# Shaping a minibinder for the N-acetyltransferase GCN5

The target was the N-acetyltransferase GCN5 from Alteromonadaceae.

Target sequence: MLIREAQAFDIVDFNRIRNQLSDNTLPDDISISQNCYLNYLTKYGKGWVAMQNNLITGYVICSKKESSIWALFVDQAHHRQGIGSALLTQAINWLNQNGINKVYLSTGQNSQAEHFYQKQGWQKGSLLNNGQVTYSLSTL

Starting minibinder: MRLVDPKGLSDEEIEELLRILVSSQVRANGYELVEFEAKILPDDTIYLRFTRRGKDGSTETFEFKQPKDSMRVVYVP

Predicted complex (target, then binder):
């Protein structure tokens, strides 16, 4: 497994990976546009991809602007290989290097992602109006 | 495989690097790269456009603009 910084052209594979989550009806109904991904990769934050045999198996995008993990997705065929944890570590380290020591995210209530974040030591926060639950991690 | 920092590369070197990287990714995903254009615009913006063809003959075209200084360190296969 190789983890590298995400480039703009990696965006062509992000929706493939995101759309493989069939048990998680995506909590937002919106397609994430190429320009939206690009803004988060270049202006608002940074991203990383996990690679196996030159194939992207997962990606993470964090936002310095929002102190958050904006996206974290792992190819369903590659679950339980530590890819999500490794990607998350990259994003958190970069946020810490940029002075952000409390990191936020939200995810669907009662989703598999909630279990993943709880196992990673994230603290459950509030239920939002849209059915998502907030989580936070303090890294100090 | 080797690590390449695009800082200090010429515009032509960056264009060729993008061709290599995009071609490698397209092939790894089971596609054929059938059109490719990369150039550094006068304002130091990378313009990148490419078309990939699937096994069913369908094509998809992607187009990106990003600042040259936003390009990250890469691994070349």
């Amino acid at each position: 497994m190789l983890i590298r910084e995400a480039q703009a052209f990696d965006i062509v594979d992000f929706n493939r990976i995101r759309n493989q989550l069939s048990d998680n009806t995506l909590p937002d109904d919106i397609s994430i546009s190429q320009n939206c991904y690009l803004n988060y990769l270049t202006k608002y934050g940074k991203g990383w991809v996990a690679m196996q045999n030159n194939l992207i198996t997962g990606y993470v995008i964090c936002s310095k602007k929002e102190s958050s993990i904006w996206a974290l997705f792992v190819d369903q065929a590659h679950h339980r290989q530590g890819i999500g944890s490794a990607l998350l570590t990259q994003a958190i380290n970069w946020l810490n290097q940029n002075g952000i020591n409390k990191v936020y995210l939200s995810t669907g209530q009662n989703s598999q992602a909630e279990h993943f974040y709880q196992k990673q030591g994230w603290q459950k926060g509030s239920l939002l109006n849209n059915g998502q639950v907030t989580y936070s991690l303090s890294t100090l | 495989m080797r690590l390449v920092d695009p800082k200090g590369l010429s515009d032509e070197e960056i264009e060729e690097l993008l061709r290599i990287l995009v071609s490698s990714q397209v092939r790894a995903n089971g596609y054929e790269l059938v059109e490719f254009e990369a150039k550094i615009l006068p304002d130091d913006t990378i313009y990148l456009r490419f078309t990939r063809r699937g096994k069913d003959g369908s094509t998809e075209t992607f187009e990106f603009k990003q600042p040259k200084d936003s390009m990250r360190v890469v691994y070349v296969p």

The structures and outcomes that follow all came from computation, not measurement, and real binding may differ.

## The binder's late loop and neighboring strands

We began with V73->K, a mutant one would expect to bind the target more tightly than the starting design. Both valine and lysine at this loop position made a backbone hydrogen bond to the target's Q7, so the contacts did not explain the gain. The added positive charge may have helped from a distance. The mutant became the running best.

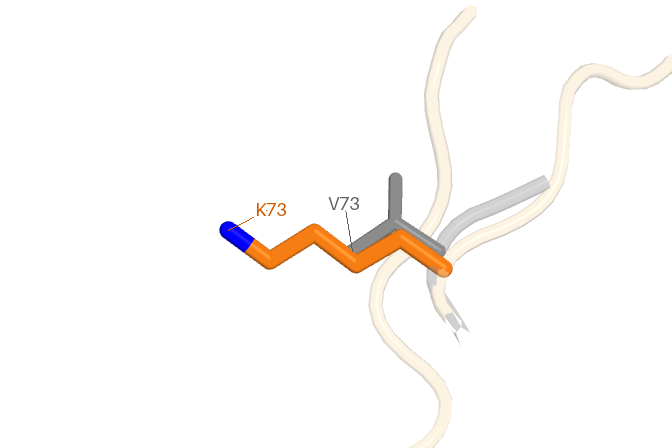
V73->K, with no target residue near enough to draw; in the close-ups, the old side chain is gray, the new one orange and the target's residues blue. Dashes in these pictures mark polar contacts in a single prediction; the text goes by what most predictions agree on, which may be fewer bonds.

Next came R52->A, whose affinity was estimated to be far lower than that of the running best. From the binder's third strand, arginine had formed a salt bridge with D13 on a target helix. Alanine, short and uncharged, made no steady contact. The binder's Q25 gained a hydrogen bond to the target's R4, but that was apparently poor compensation. We kept R52.

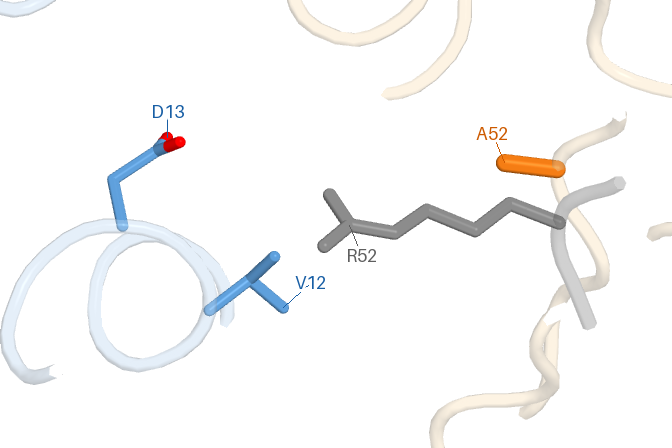
R52->A beside the target's V12 and D13.

Taken alone, the R72->S mutant was predicted to bind less tightly than the running best. This loop arginine had lain against the target's E5, Q7 and K46, made a backbone hydrogen bond to Q7, and hydrogen-bonded to the backbone of L41 and G45. Serine touched only E5, with which it formed a hydrogen bond. Arginine's reach was probably worth the cost of sitting near the like-charged K46, and it stayed.

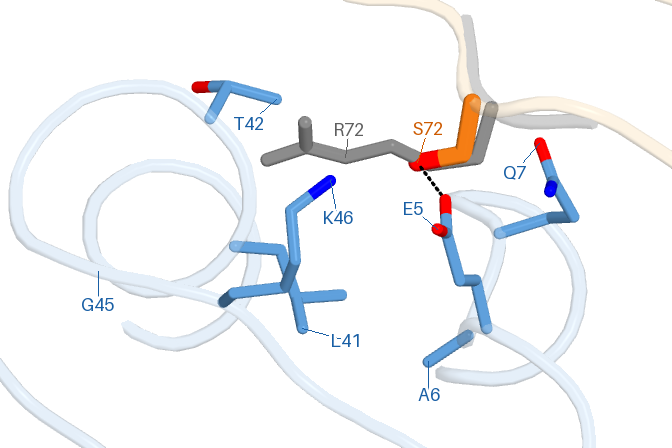
R72->S with the target's E5, Q7, L41, G45 and K46 among the residues around it.

Then F62->M, in the fourth strand: no predicted gain, no predicted loss. Phenylalanine had rested on the target's V12, while the flexible methionine also reached F9, I11 and Q34, and the binder's R52 picked up contacts with V12. However, the binder's F64 lost its hold on I11, V12 and Q34. The two strand residues seemed largely to have traded the same surface, and F62 remained.

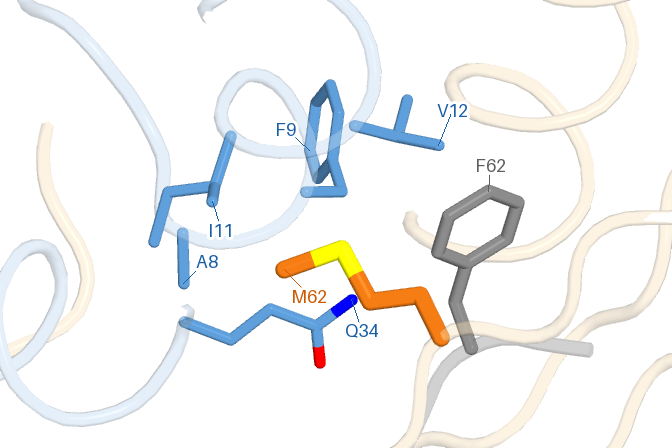
F62->M with the target's A8, F9, I11, V12 and Q34.

Back in the loop, predicted binding by the K73->Q mutant trailed that of the running best. The backbone hydrogen bond to the target's Q7 survived, and the binder's A28 even gained contact with the target's L55. Glutamine is long and polar like lysine but neutral, which suggested that charge was what mattered here.

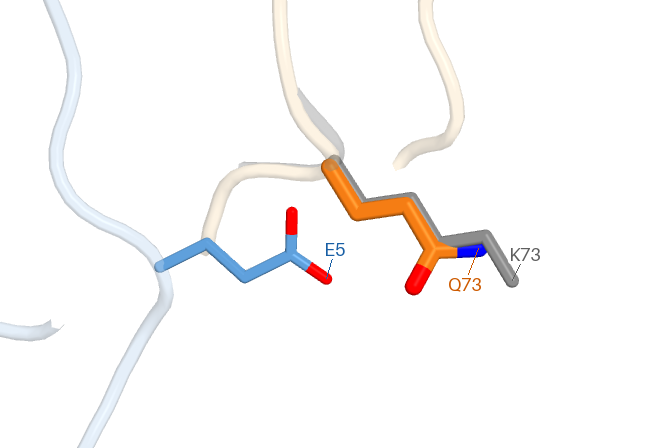
K73->Q near the target's E5.

The takeaway for K73->E was that modelled binding deteriorated. Again the bond to Q7 held, and again A28 met L55. Lysine had now outperformed a hydrophobic, a neutral polar and an acidic residue. A long-range attraction to acidic target residues such as E5 would fit all of this, although no direct contact showed it. We kept K73.

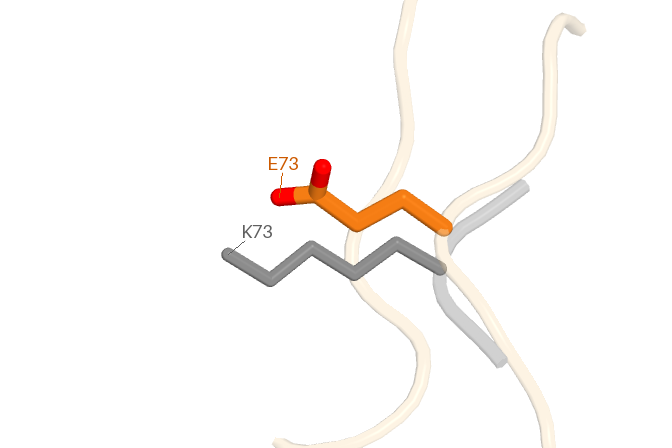
K73->E, with no target residue close enough to be shown.

## The surface around the target's F9 and D13

One would expect our next mutant, F50->W, to bind more tightly than the running best. In the third strand, phenylalanine had touched only the target's V12. The larger tryptophan covered both V12 and F9, and the binder's L48 also came against F9. Elsewhere, the binder's R72 formed a salt bridge with E5 and left K46, while its N29 lost contact with L55. Fuller burial of the hydrophobic patch was the likeliest reason for the gain. This mutant, carrying K73 and W50, became the running best.

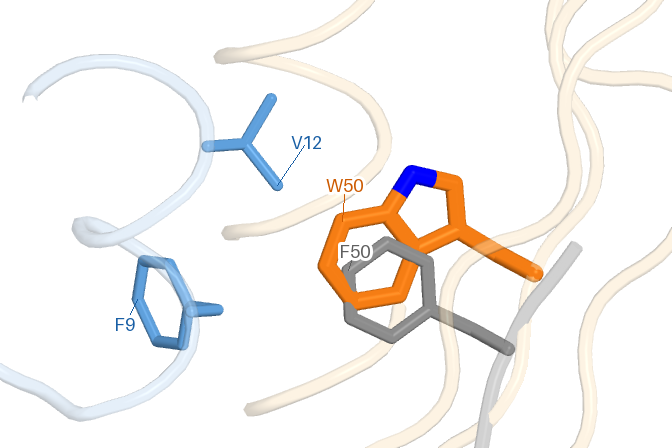
F50->W with the target's F9 and V12.

For Q25->K, in the binder's helix, affinity was estimated to be lower than that of the running best. Glutamine had only brushed the target's F9, D10, D13, N54 and I56. Lysine lay against F9, hydrogen-bonded to its backbone and made a salt bridge with D13. That sounds attractive, but the binder's N29 lost its hydrogen bond to the target's R16, and a charge pays a price for shedding water at an interface. Those costs may have outweighed the new bonds, and Q25 stayed.

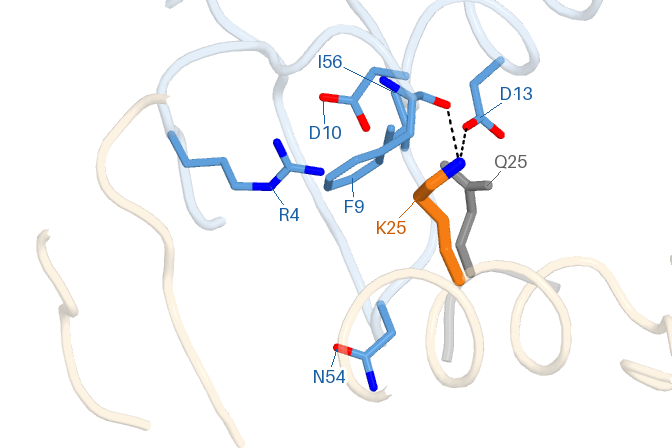
Q25->K among the target's R4, F9, D10, D13, N54 and I56.

On its own, the K65->I mutant was expected to bind about as tightly as the running best. This fourth-strand lysine had grazed the target's Q34 and L38, and isoleucine grazed only L38. With so little contact, the chemistry seemed to matter little, and the running best was unchanged.

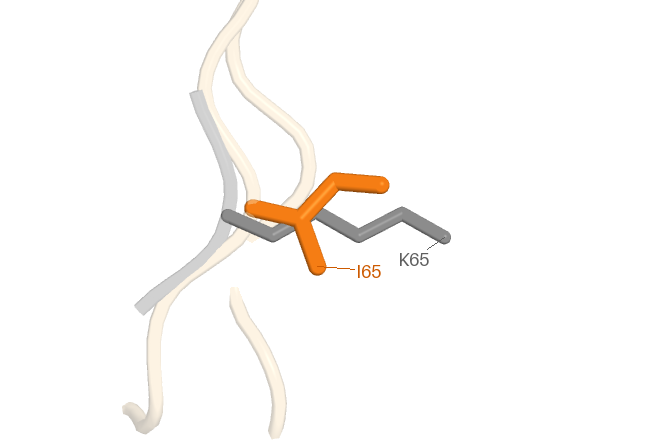
K65->I, with no target residue within drawing distance.

Then Q25->R: a mutant to drop, predicted to bind far worse. Where glutamine had made only glancing contact, arginine pressed on the target's F9 and I56 and formed salt bridges with D10 and D13. It also brought its charge close to the target's R4. The binder's N29 lost its bond to R16, L48 left F9, and F64 left A8. Both positive residues tried here had gained salt bridges while disturbing other contacts, so the site probably accommodated a long, charged side chain poorly.

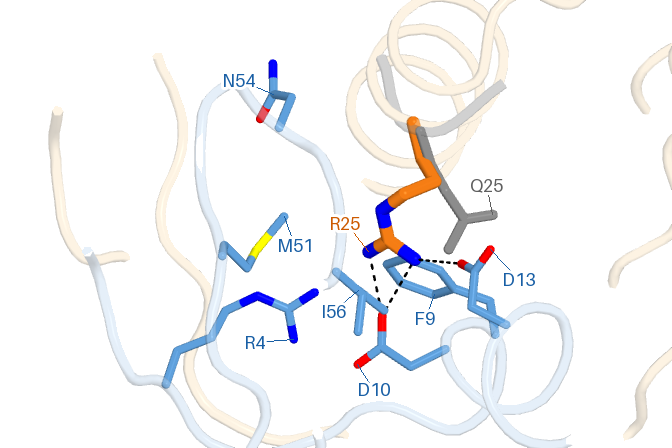
Q25->R with the target's R4, F9, D10, D13 and I56 among its neighbors.

## The binder's helix and the edges of the interface

The next mutant combined L21->M, N29->S, F62->V and P77->V, and its predicted binding trailed that of the running best by a wide margin. In the helix, M21 kept leucine's contact with the target's F9 and added Q7, while S29 gave up asparagine's hydrogen bonds to D13 and R16 and merely skimmed L55. V62 still touched V12, and the terminal V77 lost proline's faint contact with N54.

The binder's Q25 gained contacts with R4 and M51, but L48 left F9, F64 left V12, and E63 lost its backbone hydrogen bond to Q34. The central packing seemed to have loosened, though no single mutation could be blamed. None was carried forward.

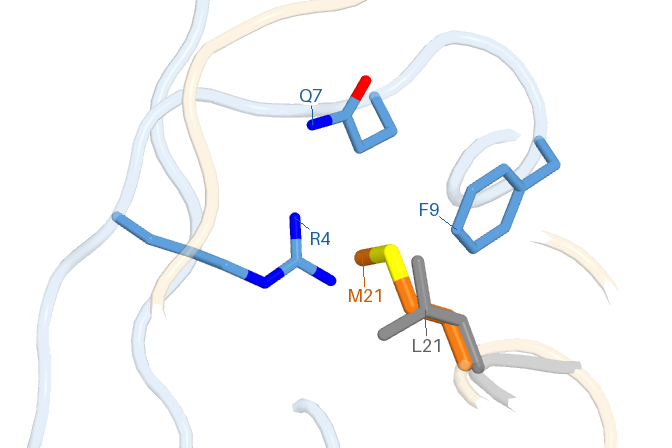
L21->M with the target's R4, Q7 and F9.

For Y75->I, the message was that computed binding held steady. In the fifth strand, both residues lay against L2 and R4 on a target strand. A bulky hydrophobic side chain apparently sufficed, without the ring or its hydroxyl. The running best kept Y75.

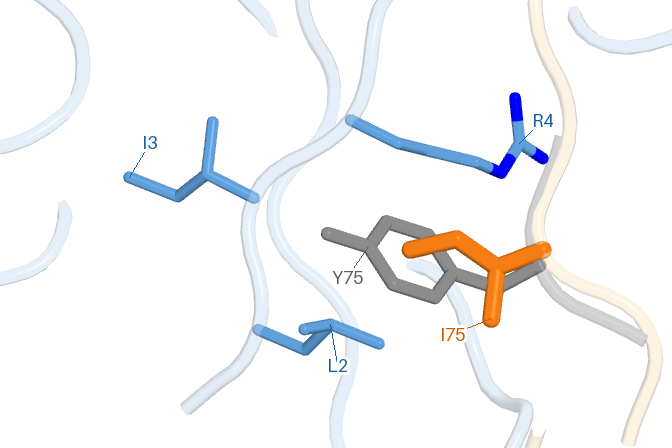
Y75->I with the target's L2, I3 and R4.

One would expect the A28->L mutant to bind far more weakly than the running best. This alanine in the binder's helix had sat against the target's N54 and L55, whereas leucine touched only N54. The binder also lost the N29 hydrogen bond to R16, the L48 contact with F9 and the E63 backbone bond to Q34. Such scattered losses suggested that leucine was too big for the gap and shifted the whole binder. A28 stayed.

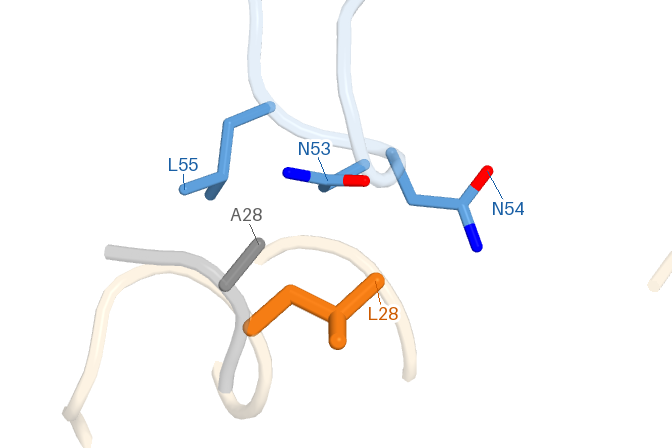
A28->L with the target's N53, N54 and L55.

The affinity of the M71->Q mutant was estimated to be far below that of the running best. Both residues at this loop position hardly met the target's Q7, so direct contact did not explain the drop. Yet the binder's N29, L48 and E63 lost the same contacts as with A28->L. Methionine may have supported the binder's own shape in a way that polar glutamine could not. We kept M71.

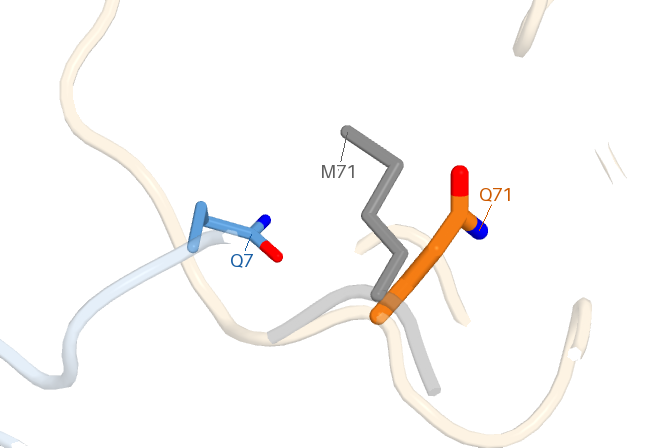
M71->Q near the target's Q7.

Taken together, L21->Y, K65->I, Q66->Y and S70->N gave a mutant predicted to bind far more tightly than the running best. In the helix, Y21 preserved leucine's contact with the target's F9 and added a hydrogen bond to R4, a pairing well suited to a ring bearing a hydroxyl. The others kept their partners: I65 grazed Q34 and L38, Y66 lay on A8, and N70 on T42.

Elsewhere, the binder's Q25 hydrogen-bonded to the side chain and backbone of N54, and V74 came against F9. The binder's N29 lost its bonds to D13 and R16, and R72 its bond to the L41 backbone, so these were apparently dispensable here. Y21 was a plausible contributor, and K65->I had changed little alone, but the credit belonged to the set. All four mutations entered the running best.

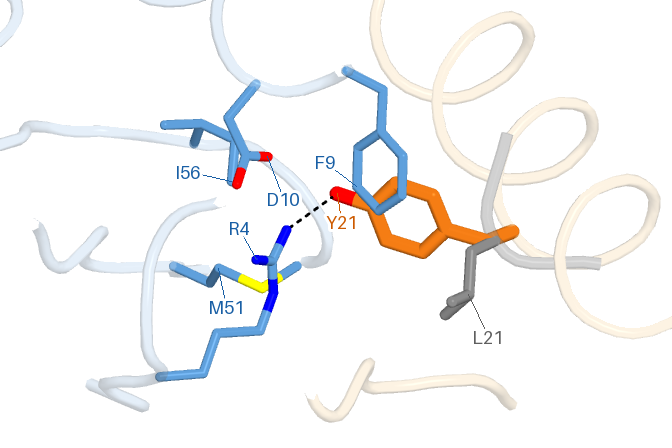
L21->Y with the target's R4, F9, D10, M51 and I56.

Then M1->I, at the binder's N-terminus: no gain and no loss in predicted binding. Methionine had rested on the target's L2, which isoleucine only just reached. This peripheral contact seemed to count for little, and M1 remained.

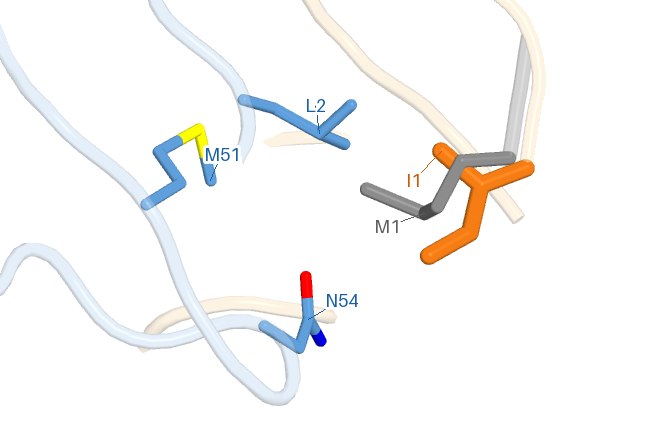
M1->I with the target's L2, M51 and N54.

## The whole interface

The best design overall carried L21->Y, F50->W, K65->I, Q66->Y, S70->N and V73->K. It was predicted to bind far better than the starting design, with a confidently modelled interface.

Final sequence: MRLVDPKGLSDEEIEELLRIYVSSQVRANGYELVEFEAKILPDDTIYLRWTRRGKDGSTETFEFIYPKDNMRKVYVP

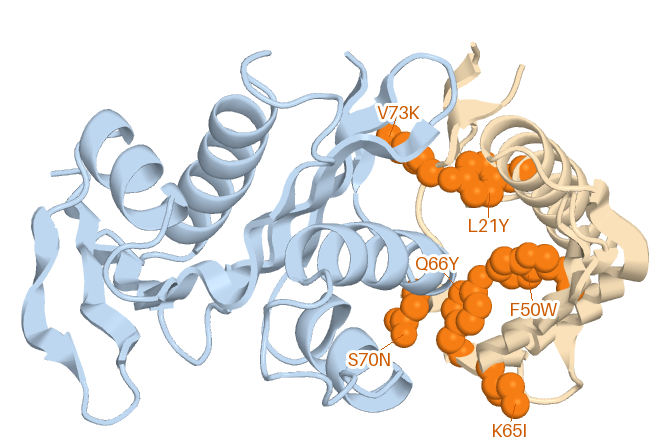
The final complex, with the target in pale blue, the binder in pale orange and the side chains that differ from the start as orange spheres.

So what did this target want? The predictions favored broad hydrophobic cover of its helical patch at A8, F9, I11 and V12. The binder's W50 and F64 supplied much of it, helped by L18, Y21, L48, F62, Y66 and V74. Around that patch they favored tyrosine at 21 bonding to the target's R4, neutral glutamine at 25 facing N54, and a small alanine at 28 against N54 and L55. Backbone hydrogen bonds tied the binder's E63 to Q34, and its R72 and K73 to Q7.

The predictions also favored arginine at binder positions 52 and 72, lysine at 73 and methionine at 71, even though R52's salt bridge was no longer evident in the final model and M71 had hardly touched the target. Positions 1, 62, 65 and 75 tolerated the hydrophobic swaps tried singly. The changes to avoid, by these predictions, were shortening either arginine, removing the positive charge at 73, adding one at 25, enlarging 28 and making 71 polar.